# Fitting a nanobody to a charged helical surface on a BON domain protein

How does a binder hold on to a helix that mixes greasy side chains with charged ones? Burying methionine and leucine is favorable, but the acids and arginines beside them need water or a polar partner. That is the problem at this site on a BON domain-containing protein from Actinophytocola xanthii.

The target sequence, which may be one domain of the protein: MVDENGGREQREEADMSTAVMGLDEEIRERVERAVAAAAPAEHAVVTASVDRGVVLLVGRVEYHATLPAVERAVRAVPGVVEVRNRIGYLWGDGSGRGA

The starting design, a 118-residue nanobody: QVQLQESGGGLVQAGGSLRLSCAGSGRFSSLYFVAWFRQAPGKEREFVSSINLSSGASVYRDSVKGRFTIARDNAANAVYLQMNSLKPEDTAVYYCAASEGRSRDYYWGQGTQVTVSS

Predicted starting complex, target first:
């Protein structure tokens, strides 16, 4: 049940989410192009989501060595504030998590 | 931290134009976006337009597309809203607002009145 302060905070958050939604979508599209350039689709399946400039990358690439290039490319996209890289890889140390 | 101040409101005839400015002080360059909202008496506050300060991308509510333009003033810590072909329905207090990307700390200006007479 929303009280008076909770209602004001929810309305402010809804207003700000409205203001940012289309802006984040443009960034997401640019991020997906940057990923595709750094990790061609033959060797990668990567999905990006963007929330107020924070980019979450999920999926997999063929080689562990591709991950730093992908992350650099994504961080260079204008508007990106932070990258949370959750991409796995097929060929590496076997943990699915880079060091 | 950022302080925002709107200017440029006033009274204008239907069909006229106004340019609103949202000037910021402090770390304006750290902002992720600036947005304009408006609120008419007895109505809920509504989104008008927004711009990403790094990319220049902009978004508009449908009812103002083609009439309003949001842009960053590259020479200043400011964003403007050019409002053309104004209608009585555009009458409201206009507020600028902003946020940094990771922070849920929102900054608001005090508002500037826009009145469009028929």
């Amino acid at each position: 049940m929303v009280d008076e302060n909770g209602g004001r905070e929810q309305r402010e958050e809804a207003d700000m989410s409205t203001a940012v939604m289309g802006l984040d979508e443009e960034i997401r599209e640019r991020v997906e192009r940057a990923v595709a350039a750094a990790a061609p689709a033959e060797h990668a399946v990567v999905t990006a989501s963007v929330d107020r400039g924070v980019v979450l990358l999920v999926g997999r690439v063929e080689y562990h060595a591709t991950l730093p290039a992908v992350e650099r490319a994504v961080r260079a996209v204008p508007g990106v504030v932070e990258v949370r890289n959750r991409i796995g890889y097929l060929w590496g140390d076997g943990s699915g998590r880079g060091a | 931290q950022v302080q925002l101040q709107e200017s440029g409101g006033g009274l204008v005839q239907a069909g006229g134009s106004l340019r609103l400015s949202c000037a910021g002080s402090g770390r304006f360059s750290s902002l992720y976006f600036v947005a304009w909202f408006r609120q008419a008496p007895g109505k809920e506050r509504e989104f008008v337009s927004s711009i990403n300060l790094s990319s220049g991308a902009s978004v508009y509510r449908d009812s103002v597309k083609g009439r309003f333009t949001i842009a960053r003033d590259n020479a200043a810590n400011a964003v403007y809203l050019q409002m053309n072909s104004l209608k009585p329905e555009d009458t409201a207090v206009y507020y600028c607002a902003a946020s940094e990307g990771r922070s849920r700390d929102y900054y608001w200006g005090q508002g500037t009145q826009v009145t469009v007479s028929s």

Residues are numbered sequentially along each chain, without an antibody numbering scheme. All structures and outcomes here come from comparing computer predictions, and none is measured. Each variant is built on the best design so far and judged against it.

## S50G

Can the binder do without a small hydroxyl? S50, in CDR2, rests against the target's A19 and hydrogen bonds to its backbone. S50G ranks far worse, and no reliable binding pose emerges. Glycine removes the side chain and loosens the backbone, and either could unsettle this close fit.

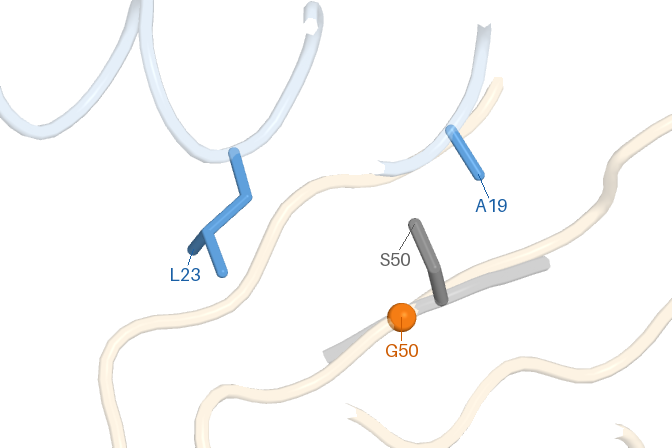
S50G near the target's A19 and L23, with the old side chain in gray, the new residue in orange and target residues in blue. Dashes in these pictures mark polar contacts in a single prediction; the description keeps to bonds found in a majority of the models.

## Y32K

Could lysine stand in for the CDR1 tyrosine? Y32 lies against the target's V20, I27, R52, G53 and V81, with hydrogen bonds to D24 and the G53 backbone. Y32K underperforms badly in silico, leaving the complex without a credible arrangement. Lysine could in principle pair with D24, but it probably cannot replace the ring's broad surface.

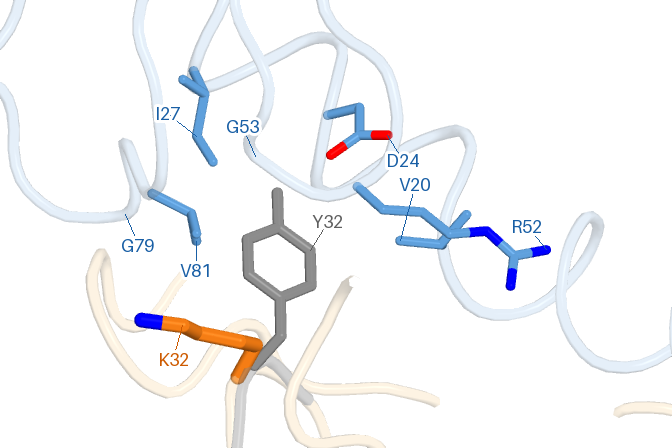
Y32K laid onto the earlier design's pose, with target residues including D24, R52 and V81.

## A97N

What happens when a small CDR3 residue becomes larger and polar? The binder's A97 touches the target's M16. A97N is expected to reduce affinity sharply, and the binder cannot be placed with confidence. An amide may crowd the methionine while finding no good hydrogen bond partner.

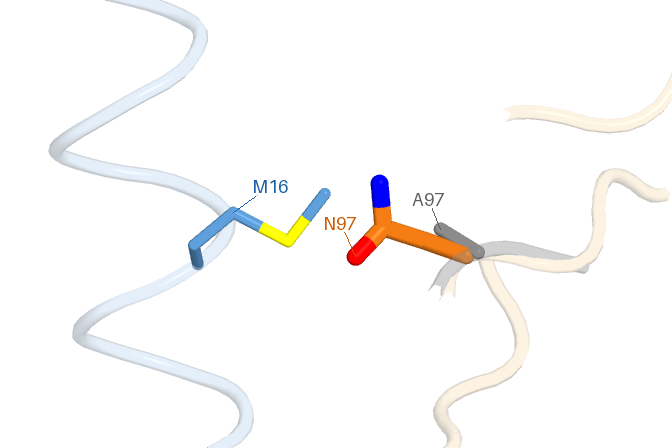
A97N overlaid on the earlier design's pose, beside the target's M16.

## N52I

Would a hydrophobic residue suit the target's L23, which the binder's N52 contacts from CDR2? N52I ranks worse. Isoleucine keeps L23 and reaches the target's I27 and G79, but the binder's Y32 loses V20, I27 and its hydrogen bond to D24. The added bulk may disturb the neighboring tyrosine.

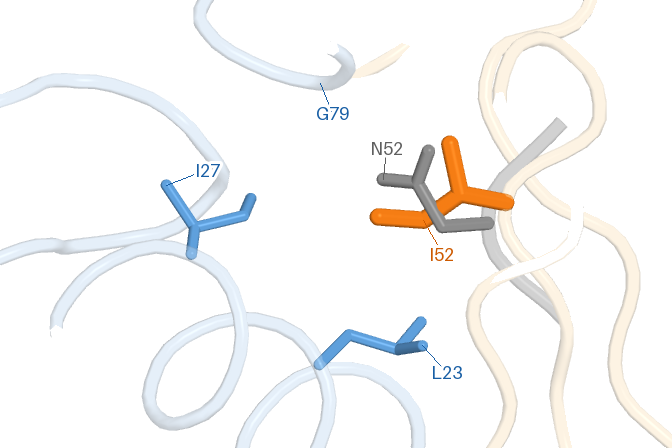
N52I with the target's L23, I27 and G79.

## Y32R

Can arginine's flat guanidinium group imitate a ring? Y32R replaces the binder tyrosine that spans the target's V20, I27 and V81 and bonds to D24 and G53. The variant ranks much worse and yields no trustworthy pose. Planarity and hydrogen bond donors seem insufficient without the aromatic ring.

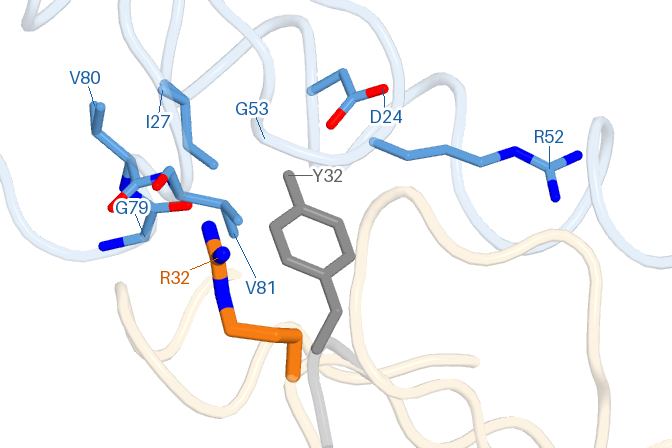
Y32R placed on the earlier design's pose, among target residues including D24, R52 and G53.

## F33I

Does CDR1 position 33 need to be aromatic, or only hydrophobic? The binder's F33 covers M16, A19, V20 and L23 along the target helix. F33I brings a large drop in predicted affinity, with no dependable model of the complex. Isoleucine is probably too short to bridge these successive helical turns.

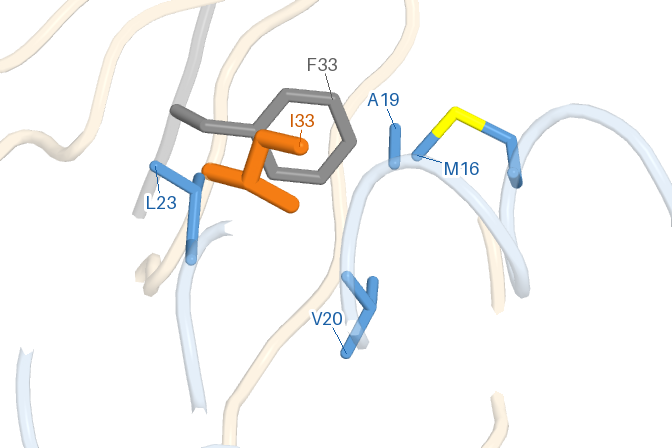
F33I beside the target's M16, A19, V20 and L23.

## R102L

How much does the salt bridge at CDR3 position 102 contribute? The binder's R102 pairs with the target's E82 and leans on V81. R102L ranks about the same and is not kept. Leucine only grazes the target's V54, so the arginine's contacts appear dispensable, perhaps because water competes for the charges.

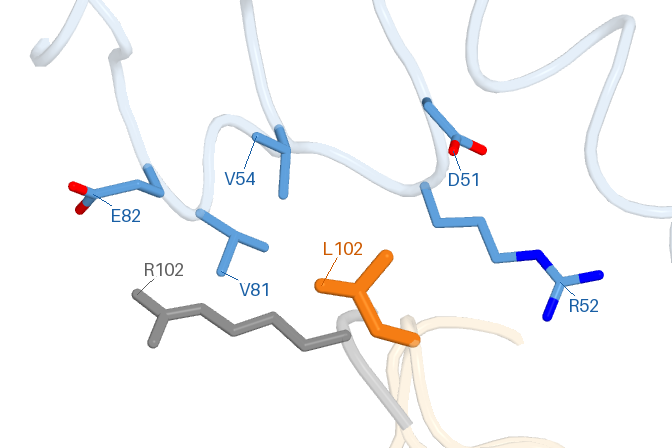
R102L with target residues including V54, V81 and E82.

## V59F

Is there a use for a ring at CDR2 position 59? The binder's V59 sits against the target's G22 and L23. V59F leaves predicted affinity essentially unchanged, so valine stays. Phenylalanine retains G22 but gives up L23, and its extra surface apparently buys nothing.

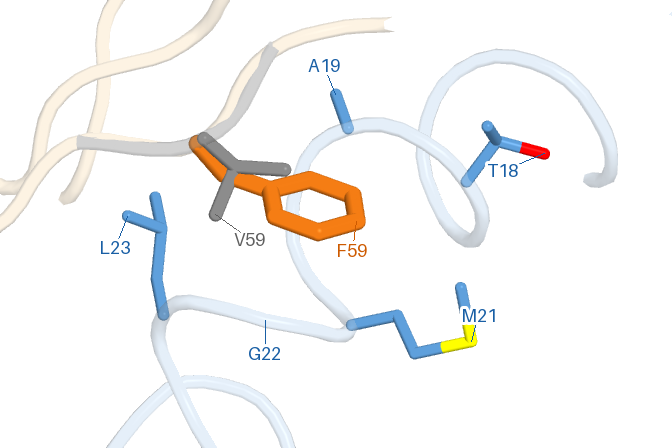
V59F near target residues including G22 and L23.

## S54P

What does proline do at the CDR2 position that just brushes the target's P78 and G79? S54P outperforms the starting design in silico and becomes the best design so far.

Proline's own contact is as faint as serine's. The binder's Y32, however, gains a hydrogen bond to the target's G79 backbone while losing V20, I27 and the bond to D24. Proline may help by stiffening CDR2 in a useful shape. N52I costs Y32 those same contacts, so their loss alone does not decide the outcome.

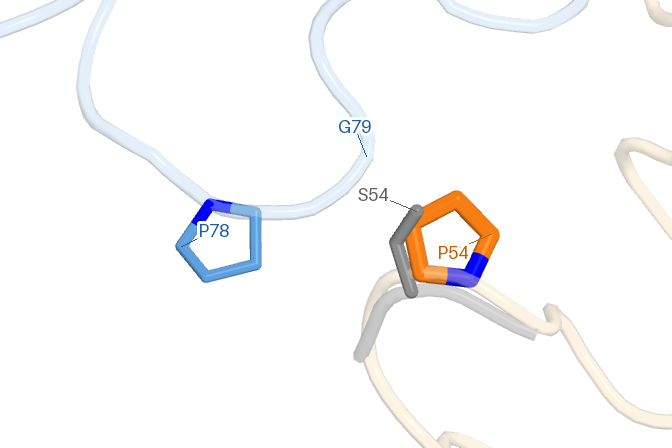
S54P next to the target's P78 and G79.

## N52M

With P54 in place, how does a flexible hydrophobe fare at binder position 52? N52 still contacts the target's L23. N52M ranks far worse. Like isoleucine, methionine reaches the target's L23, I27 and G79. The binder's Y32 regains D24 but loses V81 and its bond to the G79 backbone. Both replacements rearrange the tyrosine's contacts, suggesting that hydrophobic bulk here interferes with it.

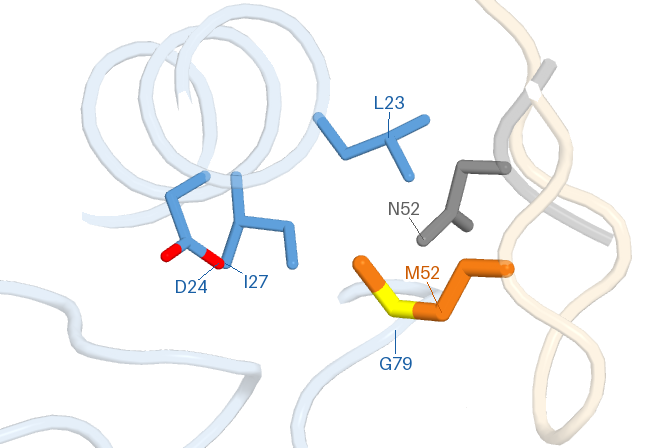
N52M among the target's L23, D24, I27 and G79.

## Y32E

Could an acid at binder position 32 pair with the target's R52? Y32 now lies against R52, G79 and V81 and bonds to the backbones of G53 and G79. Y32E is expected to reduce affinity greatly, and the prediction settles on no convincing pose. With both charges faring poorly, the missing ring and hydroxyl are the likelier cause.

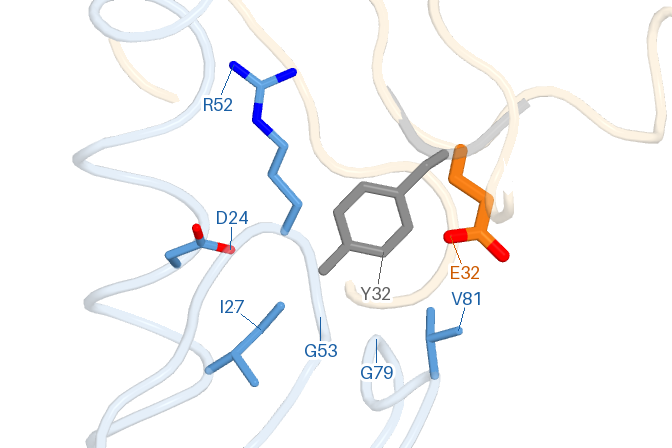
Y32E superimposed on the earlier design's pose, with target residues including R52, G53 and G79.

## S99E

Can CDR3 offer that arginine an acid? The binder's S99 makes only glancing contact with the target's R52. S99E underperforms by a wide margin in silico, and its placement is unresolved. The serine's slight contact does not explain this, though glutamate may crowd the loop or be repelled by the acidic target helix.

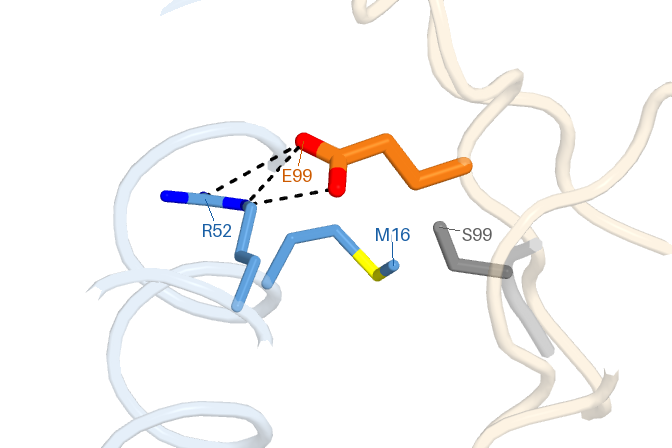
S99E near the target's M16 and R52.

## A57I

What does a larger, branched side chain do at CDR2 position 57? The binder's A57 touches the target's E26. A57I is expected to enhance affinity and joins S54P in the best design so far.

Isoleucine contacts the target's L23, E26, I27 and R30. It probably fills space that alanine leaves open, meeting the hydrophobic residues and the carbon stems of the charged ones. Elsewhere, the binder's R102 loses contact with the target's V54 and moves away from the like-charged R84.

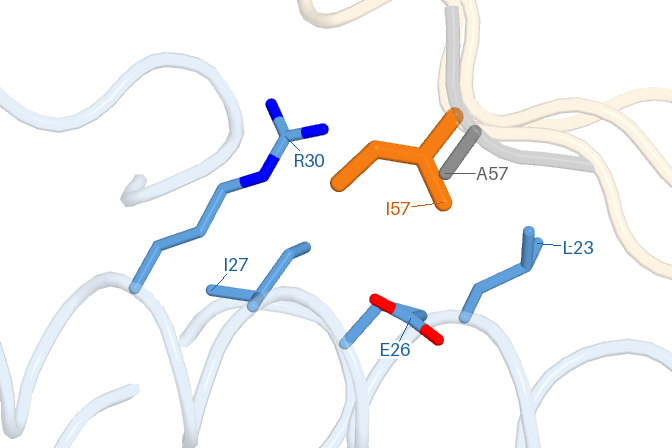
A57I with the target's L23, E26, I27 and R30.

## Y32P

Does proline suit CDR1? Y32P replaces the binder side chain that touches the target's R52, G79 and V81 and bonds to the G53 and G79 backbones. It ranks much worse than the best design so far.

Proline makes no consistent target contact. The binder's F33, F47 and S50 lose their packing against the target's M16, T18 and A19, respectively, while new contacts form, including binder A35 with M16. Without the tyrosine, the whole nanobody seems to shift.

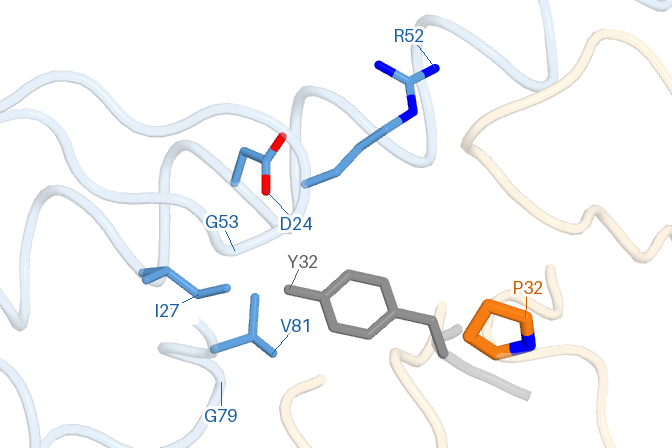
Y32P with target residues including R52, G53, G79 and V81.

## Y32K with S54P+A57I

How does lysine fare on the current background? Y32K again removes the binder's ring from the target's R52, G79 and V81, along with its backbone hydrogen bonds. The variant underperforms in silico.

This time a pose forms, but lysine finds no lasting partner. The binder's F33, F47 and S50 lose the same contacts as with proline, and a new salt bridge from its E44 to the target's R11 does not compensate. The similar shifts suggest that tyrosine holds the binder in register.

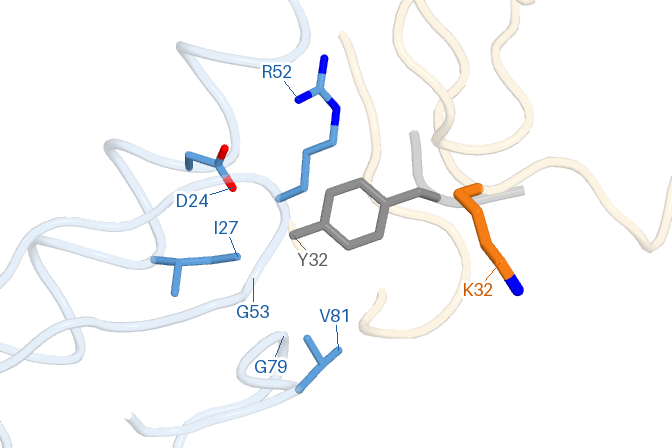
Y32K among target residues including R52, G53, G79 and V81.

## Y106L

Can leucine do the work of the CDR3 tyrosine? The binder's Y106 rests on the target's E12, E13 and M16 and hydrogen bonds to E13 and R52. Y106L is expected to reduce affinity.

Leucine contacts the target's D15 and M16, and its backbone bonds to E12. Other contacts reshuffle: the binder's S99 gains M16, but A97 and W108 both lose it, and W108 drops its bond to E12. Tyrosine probably suits this mixed surface by offering both a ring and a hydroxyl.

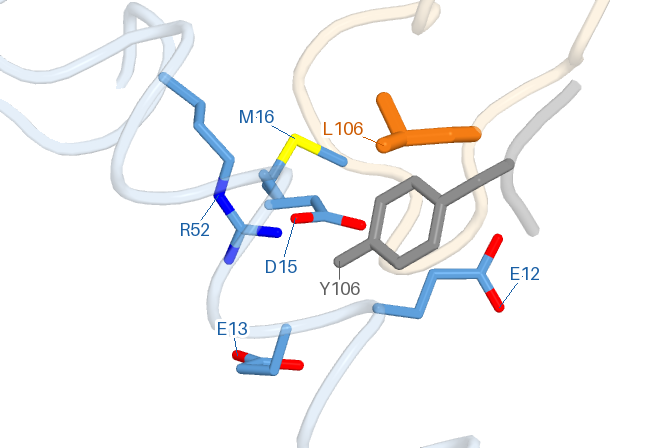
Y106L beside the target's E12, E13, D15, M16 and R52.

## R104T

What is the salt bridge between the binder's R104, in CDR3, and the target's E13 worth? R104T ranks worse. Threonine only skims the target's R52, and the binder's W108 loses its hydrogen bond to E12. Unlike R102, this arginine seems useful, plausibly because its long, positive side chain secures CDR3 against the acidic stretch.

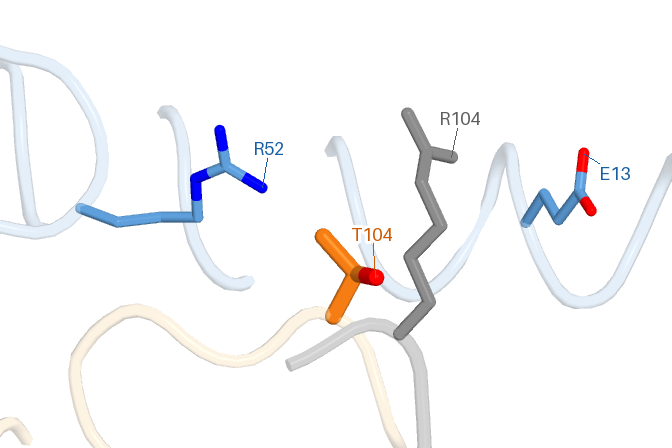
R104T near the target's E13 and R52.

## A35E

Is there room for a charge at the end of CDR1? The binder's A35 lightly touches the target's A19. A35E underperforms severely in silico, with no well-defined complex. Glutamate would probably force a bulky, unpaired charge against the target's hydrophobic M16, A19 and V20.

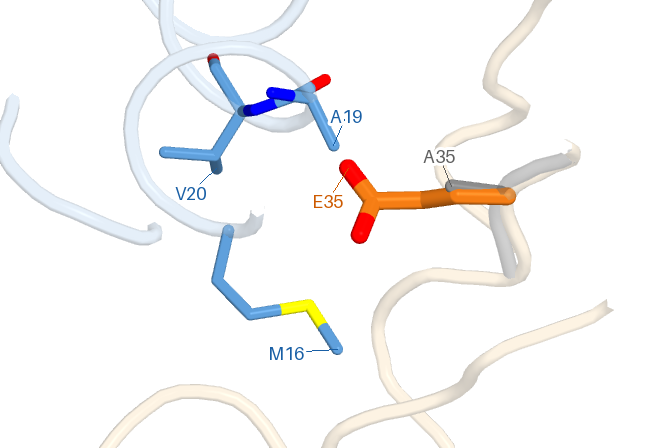
A35E laid onto the earlier design's pose, near the target's M16, A19 and V20.

## I57L

Does the position of the branch matter? The binder's I57 contacts the target's L23, E26, I27 and R30, and I57L swaps it for its isomer. The variant ranks worse.

Leucine keeps E26 and R30 but misses L23 and I27. The binder's S50 also loses L23, and its R102 returns toward the target's R84. Since alanine misses the same hydrophobic pair, isoleucine's advantage likely comes from a shape that reaches them.

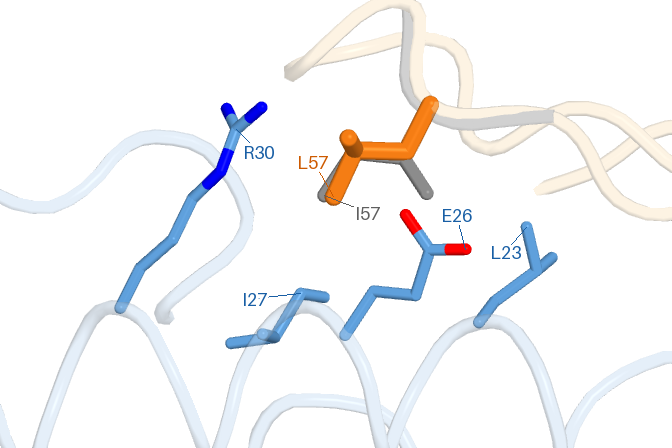
I57L with the target's L23, E26, I27 and R30.

## What this target wants

The best design overall is S54P+A57I. It outperforms the starting nanobody in silico, and its predicted interface is moderately confident.

Its sequence: QVQLQESGGGLVQAGGSLRLSCAGSGRFSSLYFVAWFRQAPGKEREFVSSINLPSGISVYRDSVKGRFTIARDNAANAVYLQMNSLKPEDTAVYYCAASEGRSRDYYWGQGTQVTVSS

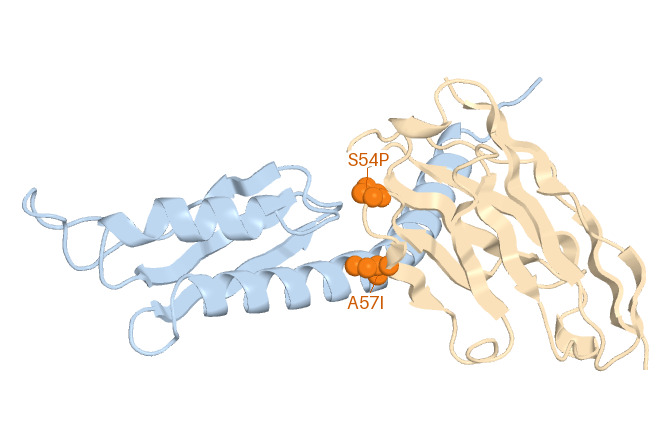
The whole final complex, with the target in pale blue, the binder in pale orange and the side chains that differ from the start as orange spheres.

The predictions favor aromatic residues at binder positions 32, 33 and 106. F33 covers the target's M16, V20 and L23, while Y32 and Y106 combine packing with hydrogen bonds, one at the loops bearing G53 and G79 and the other at E13 and R52. R104 supplies a useful positive charge for the target's E13. The binder's framework residues F37, R45, F47 and W108 also contact the helix, though no variant tests them.

Close to the target's M16 and A19, the models prefer the binder's small A35, S50 and A97, with the serine hydroxyl intact. In CDR2 they favor asparagine at 52, proline at 54 and isoleucine at 57, while positions 59 and 102 tolerate the mutations tried. They disfavor replacing those three aromatic residues, adding hydrophobic bulk at 52, placing an amide at 97, and introducing glutamate at 35 or 99.